The binder in this study covered a mostly helical face of a winged helix-turn-helix transcriptional regulator from a Clostridiales bacterium. Nonpolar side chains lay exposed along this face, flanked by arginines from the helices and an adjoining loop. The binder was a 118-residue nanobody, numbered here sequentially along its chain, as is the target.

Target sequence: MSDRKNKYGTNVLDKNEHIPQRQEGNAEPKMTPIRMINEVSRLFWEVAHERYPNDMMQNSYRLILIQLAIREGRSQLELAQSTHLKPPTISVTLQKMEADGLVVRYIDRDDMRTTRVYLTEKGRDFNRRVQSVIKAVDEIATSGMTEEETETLYKILSKIRQNLTEAKSQ

Starting nanobody: QVQLVESGGGLVQAGGSLRLSCAASGSISSIDATGWYRQAPGKQRDFLAVIYSGGSTDYADSVKGRFTISRDNAKNTAYLQMNSLKVEDTAVYYCAAFKLGLGPDVYWGQGTQVTVSS

Modelled complex:
């Protein structure tokens, strides 16, 4: 799998009309808000991984476990739809999760075409551990921030989230 | 932090109705979903209904048509209207609030007892 140049890979500073003089010392790297958010997200998961180095913390497991935490018994089709994971990915992922003891699958009695997915107790325990790690790392990441700073940050990020959500709407 | 307070439980005769309330306070602006669950003695906690921040709902088959989840955004309160109650609906009813970003962050209420007598 290759990464393409992402939508913010183009450095906005490259559009300055003049070639800036080379600045001495530690010239501040120009970073867009979105590139900063991505860097923070990467660091967040690196810190989380150091605290809970578990291959089961992968994105596809986490997305499925979130949906099952709200309602167990979702079909594989419903999980693919809600997680936006491709059907082959859901199938492989559920097989791995079942082998890891996190879920069990049953054929629906009333619709033999449908497989329903349930959390095991190990799966519920894993969700709680994931939640605990995420909360701990969030506390580290926001350490030293005032309540006002935290509220302001949330408002700013909410505006970004809304703009992107609207752009996805047709 | 999110705090949830359930109310509206009590004793009701079979065939009757009851409306449960779940009032949310604290950092509630990031709640993505609110759900109702119940747990009878000696049994696992069962899903009943969920309402998402966008207004969509989902129900367990066992209560579909009898129970309705709704939300009053001005009061930050979710409701579970329970009609045609049966003795087997006797349980402790819990609400839960979900923040679903990076992983499931779940906040539970203390629960409210519903007893359906024949």
């Amino acid at each position: 799998m290759s990464d393409r140049k992402n939508k913010y890979g183009t450095n906005v500073l490259d559009k300055n009309e003049h070639i800036p003089q080379r600045q001495e010392g530690n010239a501040e790297p120009k970073m867009t808000p979105i590139r900063m958010i991505n860097e923070v997200s990467r660091l967040f998961w690196e810190v989380a991984h150091e605290r809970y180095p578990n291959d089961m913390m992968q994105n596809s497991y986490r997305l499925i476990l979130i949906q099952l935490a709200i309602r167990e018994g979702r079909s594989q089709l419903e999980l693919a739809q809600s997680t936006h994971l491709k059907p082959p990915t859901i199938s492989v992922t559920l097989q791995k999760m079942e082998a890891d003891g996190l879920v069990v699958r049953y054929i629906d009695r009333d619709d033999m075409r449908t497989t329903r997915v349930y959390l095991t107790e190990k799966g519920r325990d894993f969700n709680r551990r994931v939640q605990s790690v995420i909360k701990a790392v969030d506390e580290i990441a926001t350490s030293g921030m005032t309540e006002e700073e935290t509220e302001t940050l949330y408002k700013i990020l909410s505006k970004i989230r809304q703009n992107l959500t609207e752009a996805k709407s047709q | 932090q999110v705090q949830l307070v359930e109310s509206g439980g009590g004793l009701v005769q079979a065939g009757g109705s009851l409306r449960l309330s779940c009032a949310a306070s604290g950092s509630i602006s990031s709640i993505d979903a609110t759900g109702w669950y119940r747990q009878a003695p000696g049994k696992q906690r069962d899903f009943l209904a969920v309402i998402y921040s966008g207004g969509s709902t989902d129900y367990a088959d066992s209560v579909k048509g009898r129970f309705t989840i709704s939300r009053d955004n001005a009061k930050n309160t979710a409701y579970l209207q329970m009609n045609s109650l049966k003795v087997e609906d006797t349980a402790v009813y819990y609400c839960a609030a979900f923040k679903l970003g990076l992983g499931p962050d779940v906040y539970w209420g203390q629960g409210t007892q519903v007893t359906v007598s024949s």

At the start, the nanobody's CDR3 loop lay across the target's Phe44, Trp45, Arg62, Ile66, Ala69 and Ile70. CDR2 and nearby framework residues met the target's Ile70, Arg71 and Arg74, while CDR1 reached its Tyr154. All structures and effects on binding were computed, and none was tested by experiment. Each variant carried one nanobody mutation and was compared with the reference, the best design up to that point.

## Variant 1: Leu100 to Arg

Leu100, in CDR3, rested against the target's Ile66 and Ile70. With Arg in its place, predicted binding stayed level. The arginine gave up those contacts and lay near the target's Arg161, a like charge. New contacts elsewhere, including nanobody Pro104 with target Val130, may have offset the cost. The mutation was not kept.

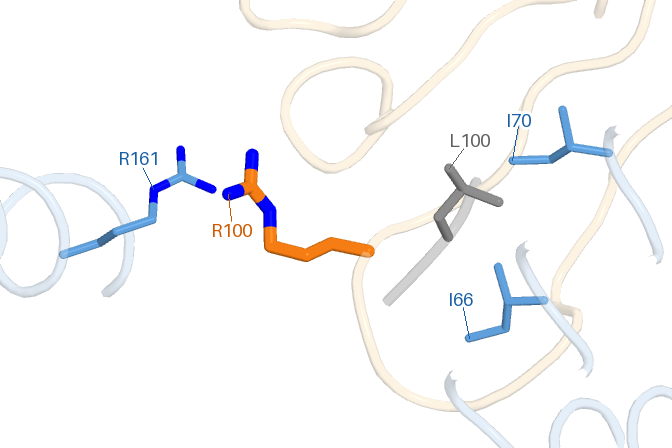
Leu100 to Arg near the target's Ile66, Ile70 and Arg161, with the old side chain in gray, the new one in orange and target residues in blue. These views use one predicted model apiece and draw its polar contacts as dashes; the text goes by what most predictions agree on, which may be fewer bonds.

## Variant 2: Gly101 to Tyr

Gly101, in CDR3, only grazed the target's Arg62 and Ile66. With Tyr here, modeled engagement of the target was comparable to that of the reference. The ring merely brushed the target's Arg62 and Asp138, so it apparently found room but no surface to bury. Gly101 was retained.

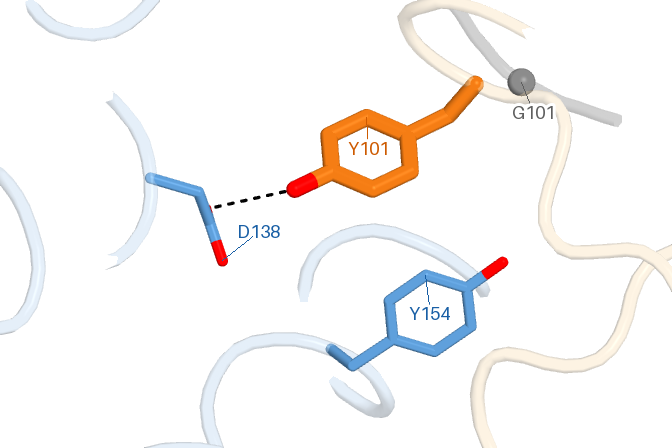
Gly101 to Tyr, shown with the target's Asp138 and Tyr154.

## Variant 3: Leu100 to Met

Met was next substituted for Leu100, which lay on the target's Ile66 and Ile70. The mutation left the nanobody an equally good binder by prediction. Methionine, flexible and similarly nonpolar, reached both isoleucines and probably did the same job as leucine. The reference was unchanged.

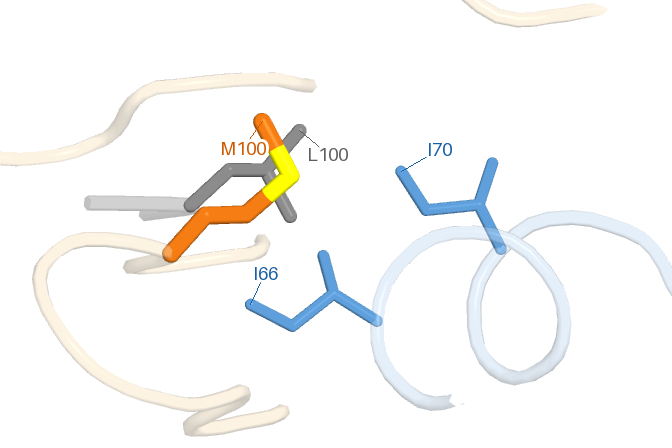
Leu100 to Met beside the target's Ile66 and Ile70.

## Variant 4: Leu100 to Val

Val put a shorter side chain where Leu100 had spanned the target's Ile66 and Ile70. The predicted grip on the target neither tightened nor loosened. Valine kept Ile66 but lost Ile70, and nanobody Tyr52 gained a hydrogen bond to target Gln67. Full coverage of the isoleucines from this position seemed dispensable in the starting design, which remained the reference.

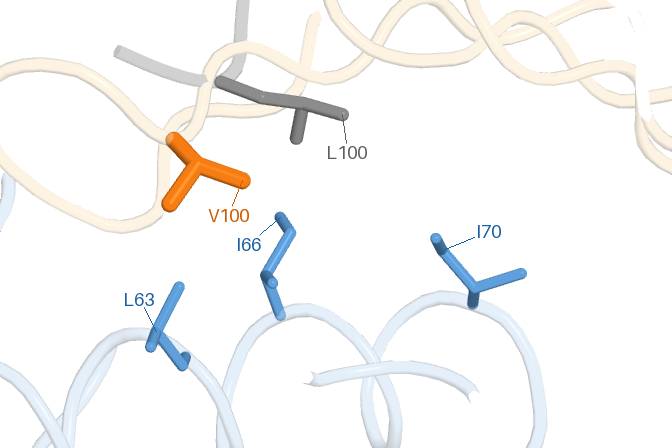
Leu100 to Val with the target's Leu63, Ile66 and Ile70.

## Variant 5: Asp105 to Leu

Asp105, in CDR3, made only glancing contact with the target's Gln131 and Lys135. With Leu in its place, predicted binding rose sharply.

The leucine settled against the target's Ile134 and Lys135. Nanobody Phe98 added contacts with target Ile66 and Ala69, and the backbone of nanobody Pro104 formed a hydrogen bond to target Gln131, although nanobody Leu102 left the target's Phe44 and Trp45. A carboxylate is costly to strip of water, whereas leucine suits both an isoleucine and the hydrocarbon stem of a lysine. That match probably helped seat the loop. This variant became the reference.

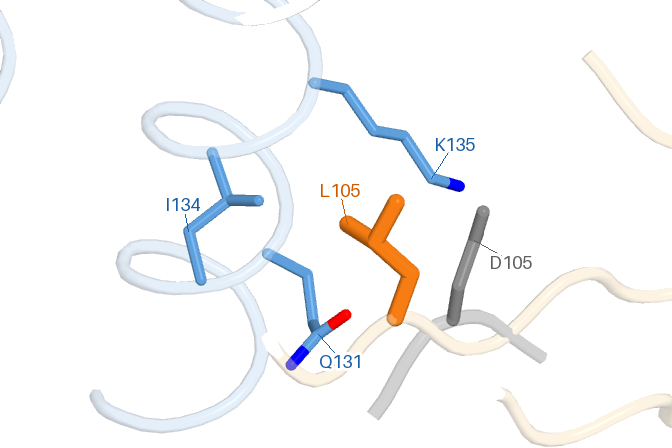
Asp105 to Leu beside the target's Gln131, Ile134 and Lys135.

## Variant 6: Phe98 to Ile

Phe98, in CDR3, now covered the target's Ile66, Ala69 and Ile70. Replacing it with Ile greatly reduced modeled engagement relative to the reference. The isoleucine reached only Ile70, and backbone hydrogen bonds from nanobody Pro104 and Val106 to the target disappeared. Nonpolar character alone was evidently insufficient, and the broad ring may have both covered the patch and supported the loop. Phe98 stayed.

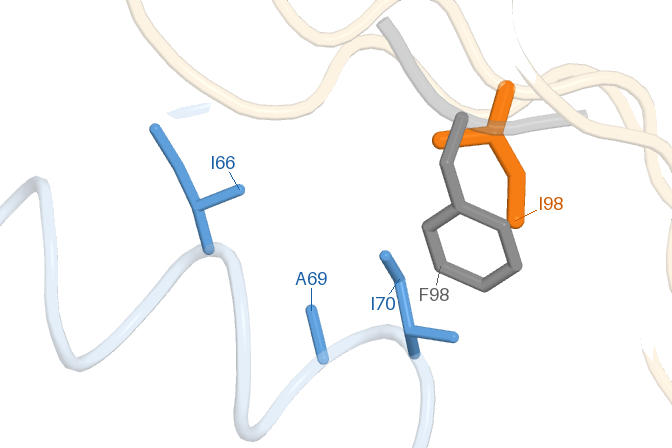
Phe98 to Ile against the target's Ile66, Ala69 and Ile70.

## Variant 7: Asp58 to Tyr

Asp58, in CDR2, formed a salt bridge with the target's Arg71. Mutation to Tyr left the nanobody about as good a binder in the calculations. The ring lay against Arg71, while hydrogen bonds from nanobody Tyr52 to target Arg74 and from the nanobody's Tyr59 backbone to Arg71 were lost. Arginine can pair with an aromatic face as well as an acid, which may explain the even trade. Asp58 was retained.

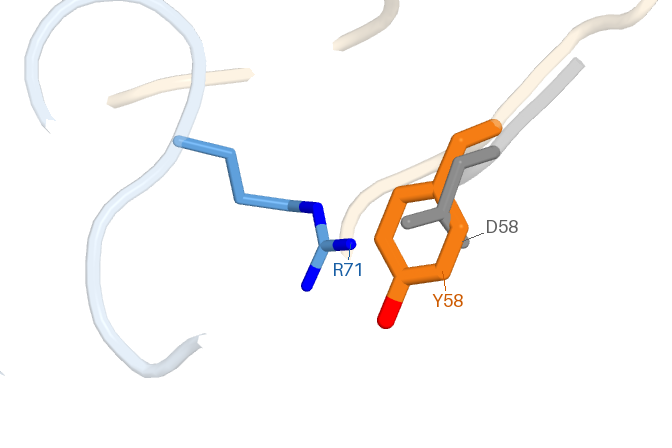
Asp58 to Tyr next to the target's Arg71.

## Variant 8: Leu100 to Lys

In the current reference, Leu100 still lay on the target's Ile66 and Ile70. The predicted grip of the Lys variant loosened greatly. The modeling found no reliable placement for the nanobody, so no new contacts could be assigned. A charge beside nonpolar residues is a plausible liability, but Arg had been tolerated in the starting design. The difference could lie in the side chain or in the Leu105 background. The variant was discarded.

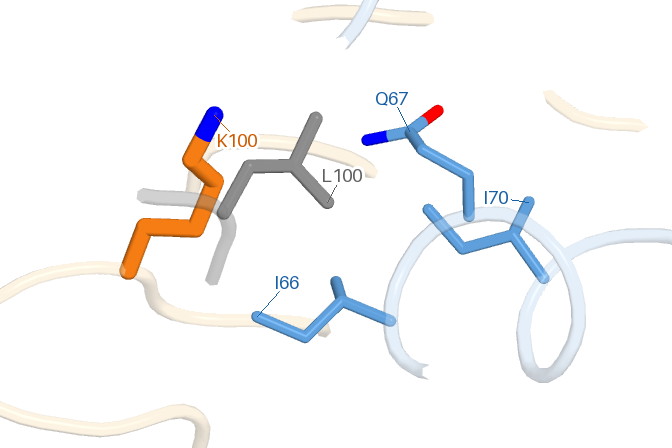
Leu100 to Lys with the target's Ile66, Gln67 and Ile70.

## Variant 9: Leu100 to Pro

Pro was also substituted for Leu100, the neighbor of the target's Ile66 and Ile70. Predicted binding dropped steeply. The proline lost both isoleucines and only skimmed the target's Arg161, and the backbone hydrogen bond from nanobody Pro104 to target Gln131 vanished. Since Arg had earlier lost the same side-chain contacts without penalty, proline's constraint on the backbone may have added to the damage. Leu100 stayed.

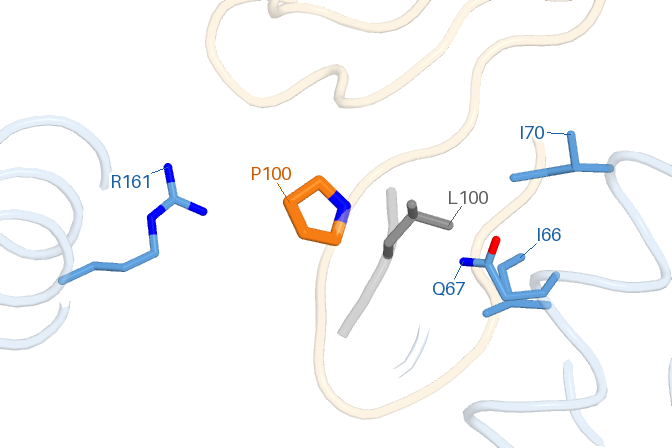
Leu100 to Pro with the target's Ile66, Gln67, Ile70 and Arg161.

## Variant 10: Gly101 to Asn

In this reference, Gly101 lightly touched the target's Leu63. With Asn here, modeled engagement fell below that of the reference. The asparagine found no lasting partner, nanobody Phe98 lost target Ile66, and nanobody Val106 lost its backbone hydrogen bond to target Gln131. The loop may have shifted, but the contacts did not reveal why, given that the larger Tyr had been tolerated in the starting design. The mutation was dropped.

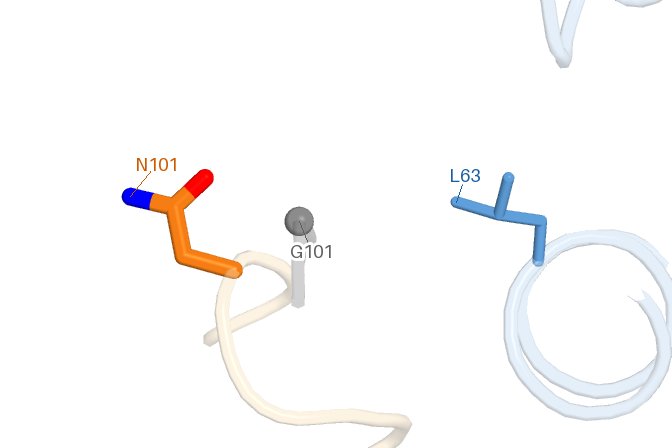
Gly101 to Asn near the target's Leu63.

## Variant 11: Tyr52 to Leu

Tyr52, in CDR2, made a hydrogen bond to the target's Arg74. Mutation to Leu left the nanobody a weaker binder by prediction. Leucine, which has no polar group to offer, made no persistent contact, and several CDR3 contacts also changed. Variant 7 had lost the same hydrogen bond without penalty, so the size and shape of the ring probably mattered too. Tyr52 was kept.

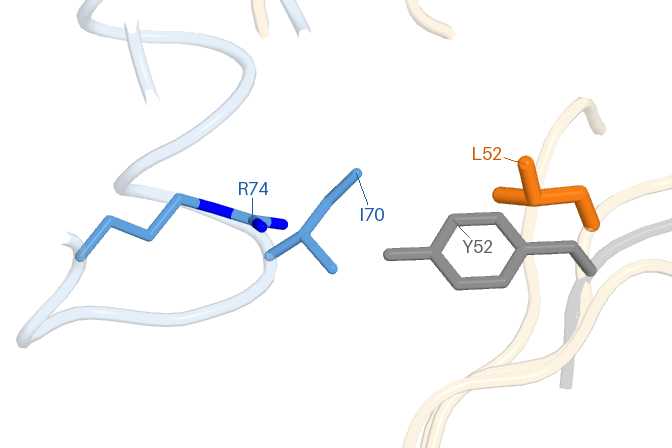
Tyr52 to Leu with the target's Ile70 and Arg74.

## Variant 12: Leu105 to Arg

Leu105 sat against the target's Ile134 and Lys135. With Arg there, the computed grip loosened markedly. The arginine only brushed the target's Ile66, Gln131, Lys135 and Asp138, and backbone hydrogen bonds from nanobody Leu102 to target Arg62 and from nanobody Val106 to target Lys135 were lost. Like the original Asp, this charged residue seemed unable to settle on Ile134. The reference stood.

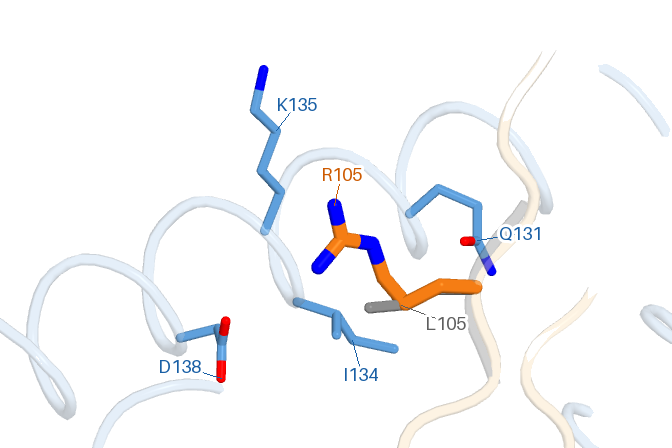
Leu105 to Arg among the target's Gln131, Ile134, Lys135 and Asp138.

## Variant 13: Leu105 to His

His was then tried in place of Leu105 and its contacts with the target's Ile134 and Lys135. Predicted binding dropped substantially. The histidine just grazed target Gln131, and nanobody Phe98 withdrew from target Ile66 and Ala69. An acid, a base and a polar ring had now all fared much worse than leucine, suggesting a preference for a nonpolar side chain. Leu105 remained.

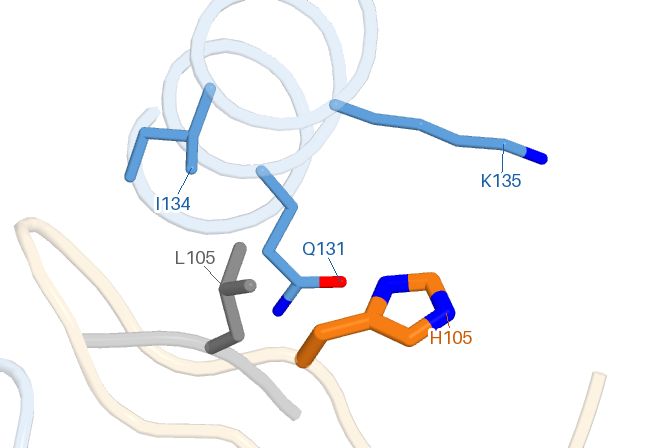
Leu105 to His beside the target's Gln131, Ile134 and Lys135.

## Variant 14: Val106 to Asp

Val106, in CDR3, used its backbone to form hydrogen bonds with the target's Gln131 and Lys135. Mutation to Asp reduced modeled engagement relative to the reference. Those bonds gave way to a faint contact with Gln131, and nanobody Phe98 lost target Ile66, although nanobody Asp58 gained a salt bridge to target Arg74. Valine favors an extended backbone, so it may have held the bonding groups in place better than aspartate. Val106 was retained.

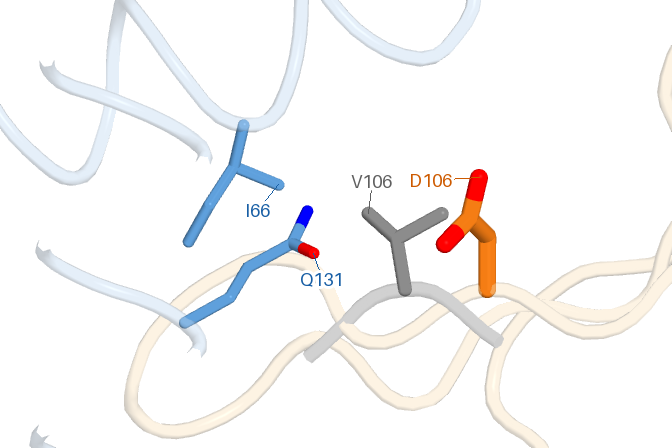
Val106 to Asp with the target's Ile66 and Gln131.

## Variant 15: Gly103 to Met

Gly103, in CDR3, lay at the fringe of the target's Trp45 and Ile134. Mutation to Met left the nanobody a stronger binder by prediction. The methionine nestled against the target's Phe44 and Trp45, which nanobody Leu102 had vacated in variant 5, while Leu102 gained target Leu63. A flexible, sulfur-containing side chain suits aromatic faces, and it probably filled space that glycine left empty. This variant, carrying Met103 and Leu105, became the reference.

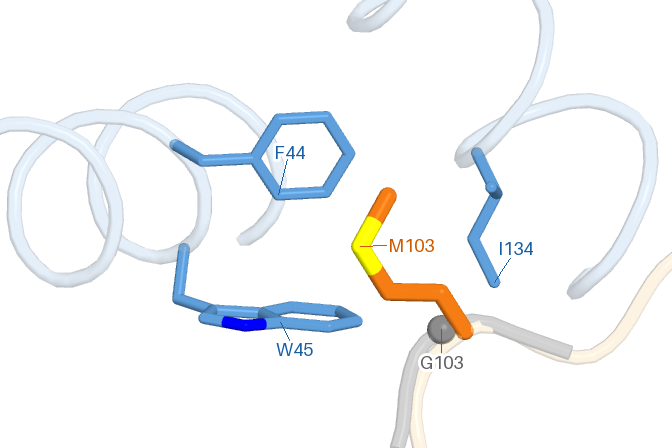
Gly103 to Met against the target's Phe44, Trp45 and Ile134.

## Variant 16: Tyr107 to Leu

Tyr107, at the end of CDR3, leaned on the target's Lys135. The predicted grip of the Leu variant tightened. The leucine had no consistent contact with the target. Nanobody Pro104, however, exchanged target Arg62 for Val130 and regained the backbone hydrogen bond to Gln131 that it had lost in variant 15, while nanobody Ser29 and Leu100 lost target Tyr154 and Ile70, respectively. The benefit was probably indirect, through a repositioned loop, and the contacts did not fully explain it. The mutation was kept.

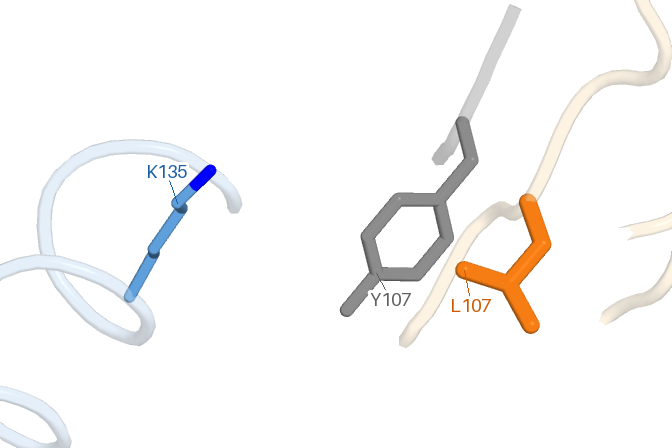
Tyr107 to Leu near the target's Lys135.

## The resulting design

The best design combined Asp105 to Leu, Gly103 to Met and Tyr107 to Leu. It was predicted to bind far better than the starting nanobody, with a confidently modeled interface.

Final nanobody: QVQLVESGGGLVQAGGSLRLSCAASGSISSIDATGWYRQAPGKQRDFLAVIYSGGSTDYADSVKGRFTISRDNAKNTAYLQMNSLKVEDTAVYYCAAFKLGLMPLVLWGQGTQVTVSS

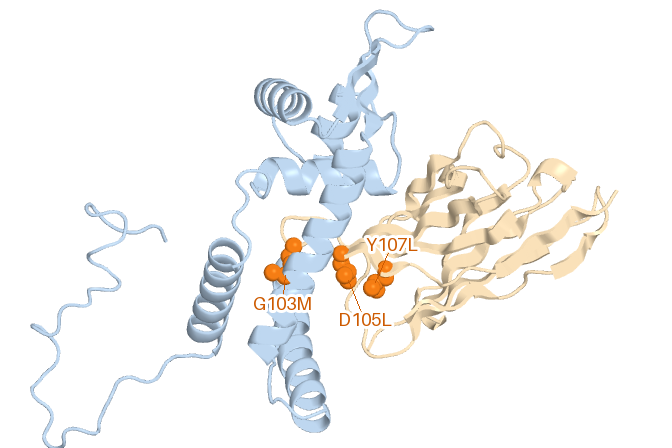
The whole final complex, with the target in pale blue, the nanobody in pale orange and the side chains that differ from the start as orange spheres.

The predictions favored a largely nonpolar CDR3 spread across the target's helices. This meant a broad ring at nanobody position 98 over target Ala69 and Ile70, and Met at 103 against target Phe44, Trp45 and Ile134. Leu was favored at 105 and 107, although neither was among the principal contacts of the final model, so both may have helped shape the loop. Nanobody Leu100, Leu102 and Pro104 covered the target's Leu63, Ile66 and Val130, while backbone hydrogen bonds tied the loop to its Arg62 and Gln131. On the CDR2 side, the models favored Tyr at 52 facing target Arg74 and accepted Asp or Tyr at 58 beside target Arg71. The nanobody's Tyr37, Phe47, Val50 and Tyr59 also held the target's Ile70 and Arg71 but were never varied.

The same predictions argued against charged or polar residues at nanobody position 105, Ile at 98, Leu at 52 and Asp at 106. With Leu105 present, they also disfavored Lys or Pro at 100 and Asn at 101, so the tolerance seen at those positions in the starting design should not be assumed to carry over.